Side-chain replacements in a minibinder against a DUF192 protein

The target was a DUF192 domain-containing protein from Actinomycetota. The site consisted mostly of loops, where two tryptophans and several aliphatic side chains lay among arginines.

Target sequence: MGAPQEFEPIWLVSKGNVLASGVRTVTRAQRRRGLMGVAVIEQPLVLQPCNWVHTIGMKATIDVAYVASNNIVIQTATMKPWRVGARIPATALIIEAAAGSFERWNLRVGDEVEVRHVER

Starting binder, a helical design of 71 residues: SKERLLEIFIEVLDELQDDDPEKLEKYSELFGKYYRKNAKFDKDEFLQAVREELGDEEFAEELEKAFDEFN

Modelled complex:
Amino acid sequence: MGAPQEFEPIWLVSKGNVLASGVRTVTRAQRRRGLMGVAVIEQPLVLQPCNWVHTIGMKATIDVAYVASNNIVIQTATMKPWRVGARIPATALIIEAAAGSFERWNLRVGDEVEVRHVER
Amino acid sequence: SKERLLEIFIEVLDELQDDDPEKLEKYSELFGKYYRKNAKFDKDEFLQAVREELGDEEFAEELEKAFDEFN
């Protein structure tokens, strides 16, 4: 059995601007775990592929965005710990970020957001 | 450790392939109640609550089996 895989470093890009640096999940276990147990969310986490999110085991409220395969934000929500979000079939990926992030980034339903790989 | 039991709970919940978010949220709230109650997680007390409060013997049996395999 190999070592656990690291998260993939990424940039979130919208309207020609880098909104933030963050990480993307690589394995099913990482997608399932999400931000479980994290008290301070310092960077966004992208769950891909994913059309469902939960906050089970979380310590902090988060902002969540459901993003379609054409890179359009189709739904956002603020989720308290120990909640289960909707499954949205059109969703290709989910962005989890510290509460207030989407407002700070001016990222809204209908906006385009790209998850861009970061060269190491 | 109670963190490992949390991971097992999430695995079992995910494997249900259940599209009922109200059910999943109710079950996770119950687990969370017991998870936050004490420094140690009393799995037997939680399993009893699943049987009595949620009325879900099948889920309780799946969880008990998964928890026991941890030991």

A model's assessment of each predicted interface was used to judge the sequence changes, so structures and outcomes alike were computed rather than measured. Each variant was made from, and compared with, the best binder design so far, called the reference.

The first variant, E7Q/E29P, replaced glutamates in helices 1 and 2. Neither had assignable contacts, because the starting binder could not be placed reliably on the target. The predicted effect was negative, and the placement remained uncertain. Proline may have disturbed helix 2, but the two replacements were not separated.

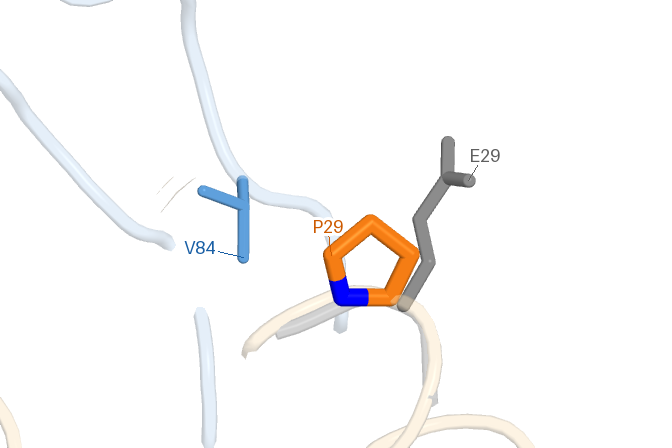
E29P near target Val84, with the old binder overlaid on the new pose, the old side chain in gray, the new one in orange and the target residue in blue. Only one of the repeated predictions is pictured each time, with dashes for its possible hydrogen bonds; the text goes by what most predictions agree on, which may be fewer bonds.

L13I/E25Q changed a leucine in helix 1 and a glutamate in helix 2, again with no dependable contacts beforehand. This variant was expected to be a far stronger binder and became the reference. Binder Ile13 rested against target Ile56, while binder Gln25 lay along target Arg83 and hydrogen-bonded to the backbone of Trp82 and Val84. Either the hydrophobic fit or the new amide, which can donate hydrogen bonds, could have settled the pose.

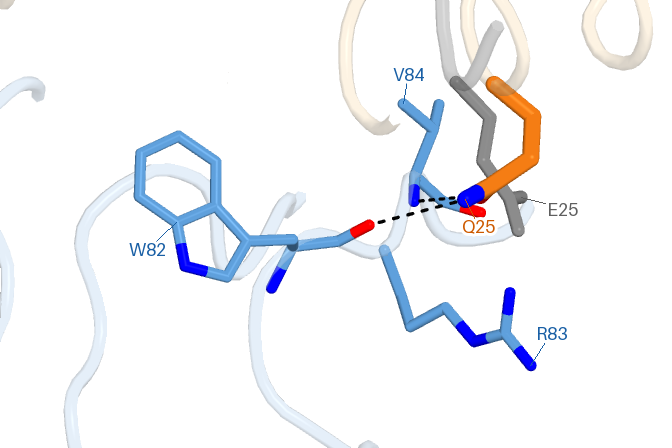
E25Q beside target Trp82, Arg83 and Val84.

D19G removed a loop aspartate that had no consistent contact with the target. It was predicted to be helpful and was carried forward. Gly19 had no steady partner either, but binder Ile13 now also reached target Trp52. The backbone freedom of glycine may have let the adjoining helices sit better.

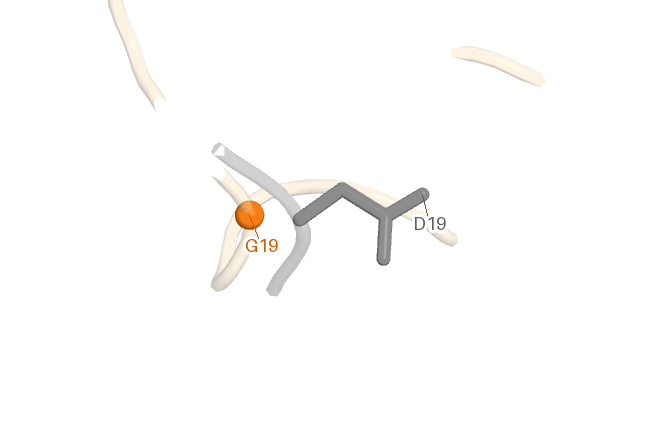
D19G, with no target residue near enough to be drawn.

L6H/D14Q altered two positions in helix 1. Leu6 had touched target Met36, Gly57 and Trp82, and Asp14 had formed a salt bridge with target Arg32 and a hydrogen bond to His54. The calculation strongly disfavored the pair, and no reliable pose remained. A more polar side chain in a hydrophobic contact, the loss of a charge pair, or both could have been responsible.

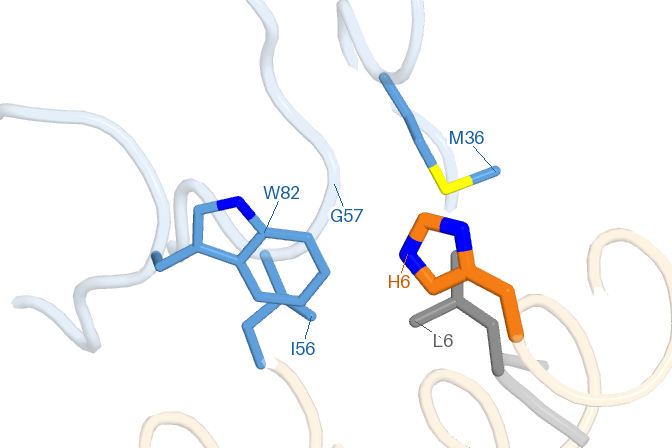
L6H among target Met36, Ile56, Gly57 and Trp82.

S28D replaced a helix 2 serine that sat against target Ile56 and hydrogen-bonded to the backbone of Trp82. The predicted effect was large and negative. The binder lost its defined placement, probably because aspartate brought charge next to a hydrophobic side chain and could not donate a hydrogen bond as the hydroxyl could.

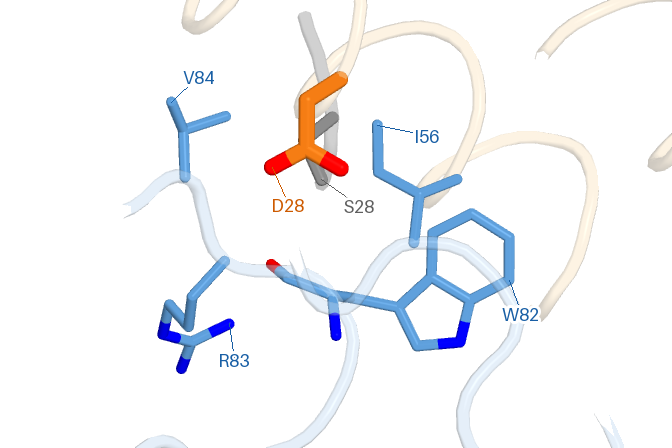
S28D with target Ile56, Trp82, Arg83 and Val84.

In Q25M/G32D, the original glutamine had contacted target Arg83 and bonded to the backbone on either side of it, while the glycine, further along helix 2, had only grazed target Trp82. A much weaker binder was expected. The complex could no longer be modelled with confidence. Methionine lacks the amide's hydrogen bonding and aspartate adds bulk and charge near the tryptophan, so either might have been at fault.

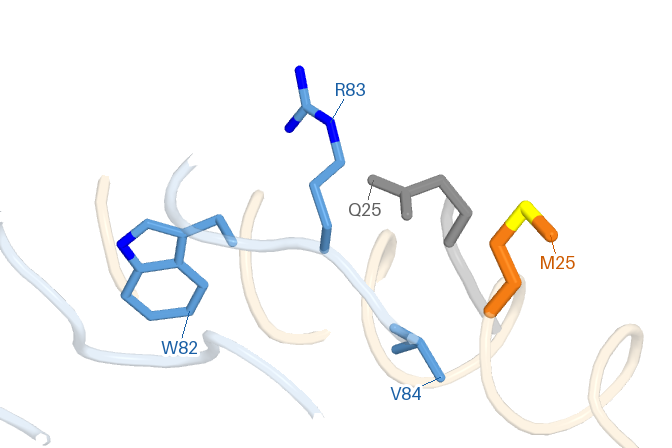
Q25M next to target Trp82, Arg83 and Val84.

I10L/E29I replaced an isoleucine lying against target Arg32, Met36, His54 and Ile56, and a glutamate paired with target Arg83. The combination was predicted to be very harmful. Leu10 kept only target Met36 and Ile56, and Ile29 touched Arg83 without a charge pair. Binder Asp14 also lost its salt bridge, and binder Gln25 one backbone hydrogen bond, suggesting a shift across both helices.

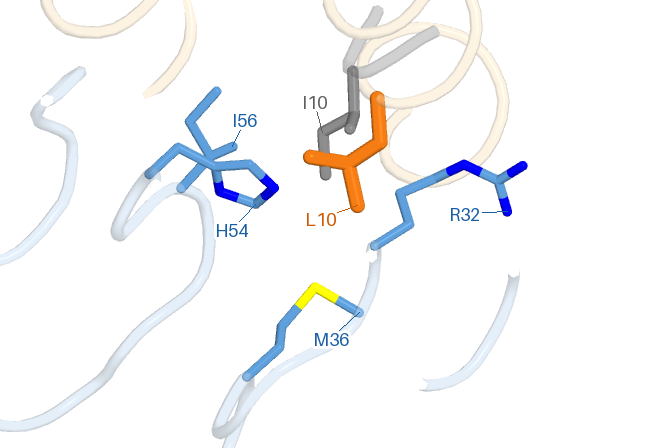
I10L among target Arg32, Met36, His54 and Ile56.

Q25S/E62K shortened the glutamine lying along target Trp82 to Val84 and reversed a charge in helix 4 that had no steady target partner. The calculation strongly favored this variant, which became the reference. Ser25 kept the contact with target Arg83 and the hydrogen bond to the Val84 backbone. Binder Pro21 now met target Gly85 and Ala86, and binder Glu22 paired with Arg83, although helix 1 gave up some packing against target Met36 and Arg32. The smaller serine plausibly let helix 2 approach the target loop. Lys62 made no steady contact, but a contribution from it could not be excluded.

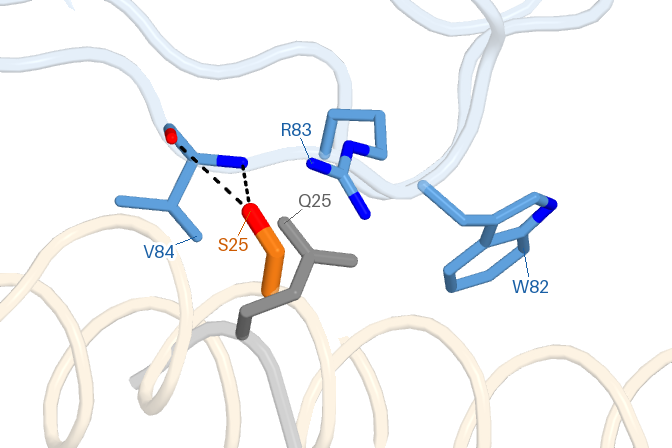
Q25S alongside target Trp82, Arg83 and Val84.

L24Q/E29H changed a helix 2 leucine that touched target Val84, and the glutamate that lay against target Trp82 and paired with Arg83. The predicted effect was strongly negative. Gln24 still reached Val84, but His29 only brushed its partners, and the salt bridge from binder Asp18 to target Arg87 disappeared as the contacts of helix 1 rearranged. A polar amide against valine was one plausible cause.

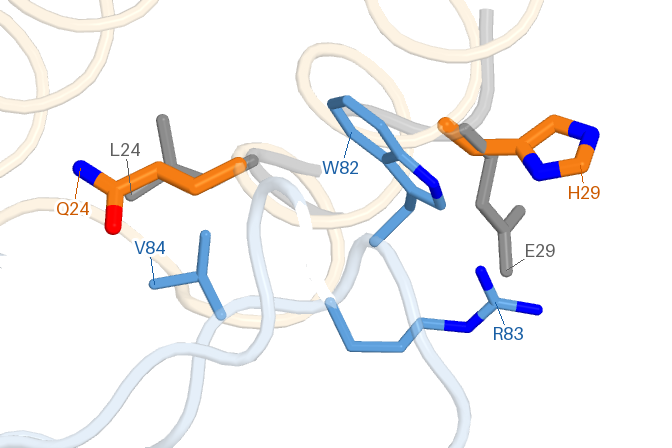
L24Q/E29H with target Trp82, Arg83 and Val84.

S25E put the starting glutamate in place of the serine that contacted target Arg83 and the Val84 backbone. The result was expected to be a far weaker binder. Glu25 kept both interactions, but binder Pro21 lost target Gly85, and binder Ile13 and Asp14 lost target Trp52. The longer, charged side chain probably held the binder away from these loops, despite the arginine nearby.

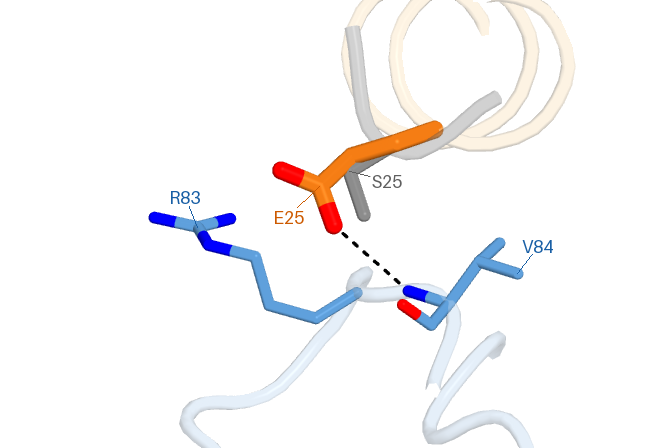
S25E beside target Arg83 and Val84.

Y35F removed the hydroxyl from a helix 2 tyrosine resting on target Trp82. It was disfavored by the calculation. Phe35 stayed on the tryptophan, and helix 1 gained contacts, but binder Gln17, Asp18 and Ser28 lost target Trp52, Arg87 and Ile56, respectively. The local contacts did not explain why the hydroxyl mattered.

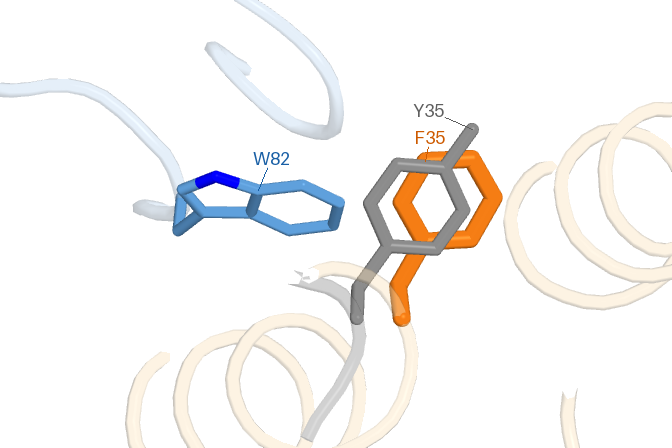
Y35F next to target Trp82.

Y35H exchanged the same tyrosine on target Trp82 for a smaller, more polar ring. This was predicted to be harmful. His35 retained the contact, while binder Ser28 again parted from target Ile56. Both ring replacements suggested that the full tyrosine helped to seat helix 2.

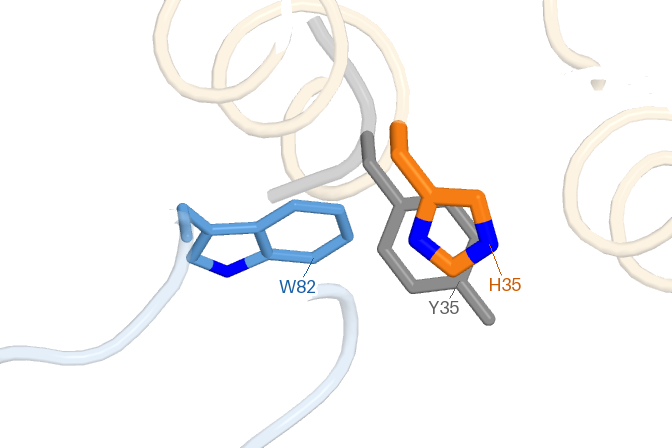
Y35H next to target Trp82.

G32S/Y35H combined that histidine with a serine in place of the glycine, at two positions that had faced target Trp82. The calculation disfavored it heavily, more than Y35H alone. Ser32 now pressed against the tryptophan, His35 hardly reached it, and binder Glu29 lost it. Even a small side chain at binder position 32 seemed to crowd its neighbors off the ring.

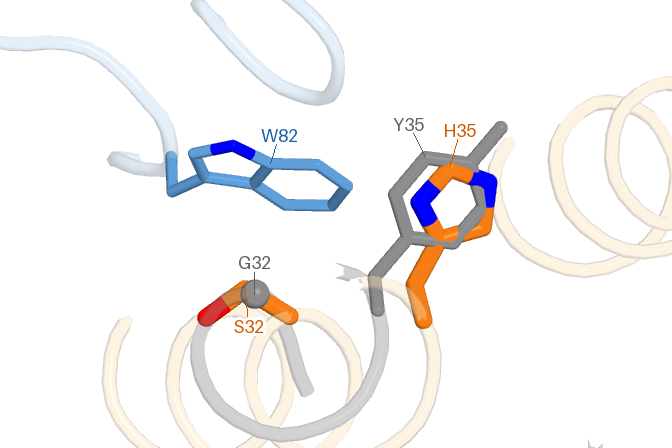
G32S/Y35H around target Trp82.

E29I, made alone, replaced the glutamate that touched target Trp82 and paired with Arg83. It was predicted to be harmless but brought no clear gain, so the reference stood. Ile29 still leaned on Arg83, while the salt bridges to it from binder positions 22 and 29 both vanished. These charge pairs appeared dispensable, which cast suspicion on I10L in I10L/E29I, although that variant had come from an earlier reference.

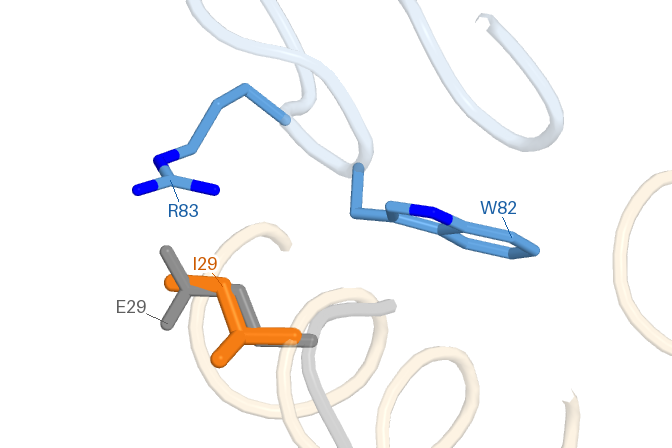
E29I with target Trp82 and Arg83.

I13A trimmed the isoleucine nestled among target Trp52, Ile56 and Val84. A much weaker binder was predicted. Ala13 made only glancing contacts, and binder Gln17, Pro21 and Ser28 each lost a packing partner. A methyl group was probably too small to bridge the hydrophobic residues of the two target loops.

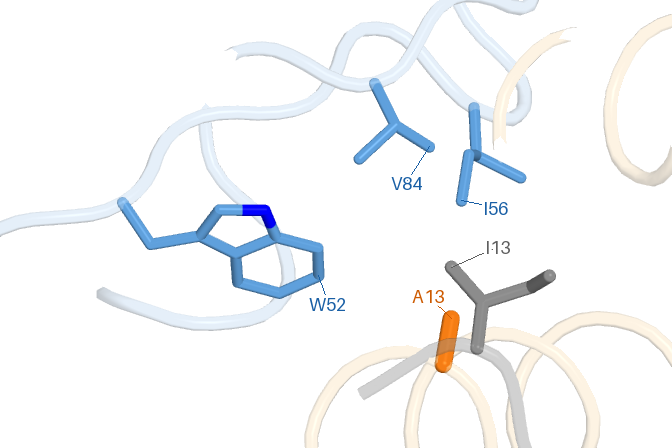
I13A among target Trp52, Ile56 and Val84.

I10Y/E29L replaced the isoleucine against target Met36, His54 and Ile56, and the glutamate against target Trp82 and Arg83. The pair was strongly disfavored by the calculation. Tyr10 kept those partners and added target Arg32, whereas Leu29 touched target Val84 instead, and binder Glu22 lost its salt bridge. Since position 29 had tolerated isoleucine, the bulky tyrosine was the likelier cause, though it was not tested alone.

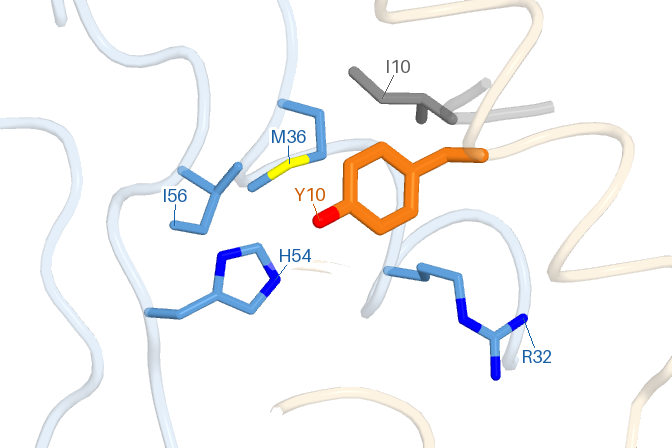
I10Y with target Arg32, Met36, His54 and Ile56, the old binder overlaid on the new pose.

The best design overall was the reference established by Q25S/E62K, which differed from the start by L13I/D19G/E25S/E62K. Its interface was modelled with confidence, and it was expected to be a far stronger binder than the starting design.

Final sequence: SKERLLEIFIEVIDELQDGDPEKLSKYSELFGKYYRKNAKFDKDEFLQAVREELGDEEFAEKLEKAFDEFN

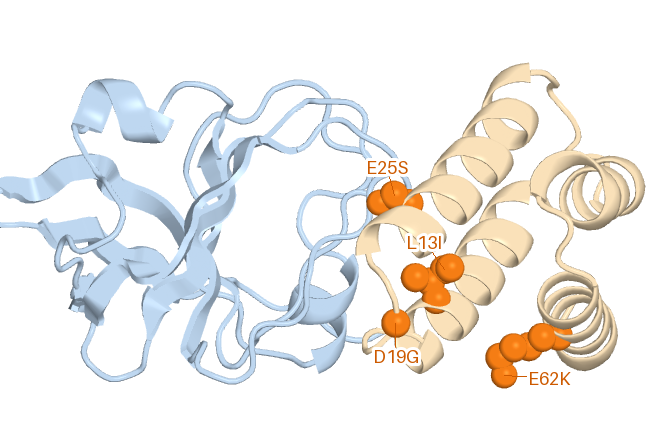
The final complex, with the target in pale blue, the binder in pale orange and the side chains that differ from the start as orange spheres.

The predictions favored a hydrophobic center, with binder Phe9, Ile10 and Ile13 on target Ile56, Ile13 also reaching Trp52, and binder Leu24 on target Val84. Binder Leu6, Phe31 and Tyr35 surrounded target Trp82, with tyrosine preferred over phenylalanine or histidine at position 35. Small hydroxyl side chains at binder positions 25 and 28 suited the target's loop backbone, and glycine was favored at 19 and 32. Binder Asp14 and Asp18 paired with target Arg32 and Arg87, though neither was tested alone, whereas the salt bridges to target Arg83 could be spared.

The calculation argued against acidic residues at binder positions 25 and 28, shrinking Ile13, and adding bulk at 32. Less certainly, because the replacements came in pairs, it also disfavored reshaping Ile10, putting polar residues at 6 or 24, and placing proline at 29.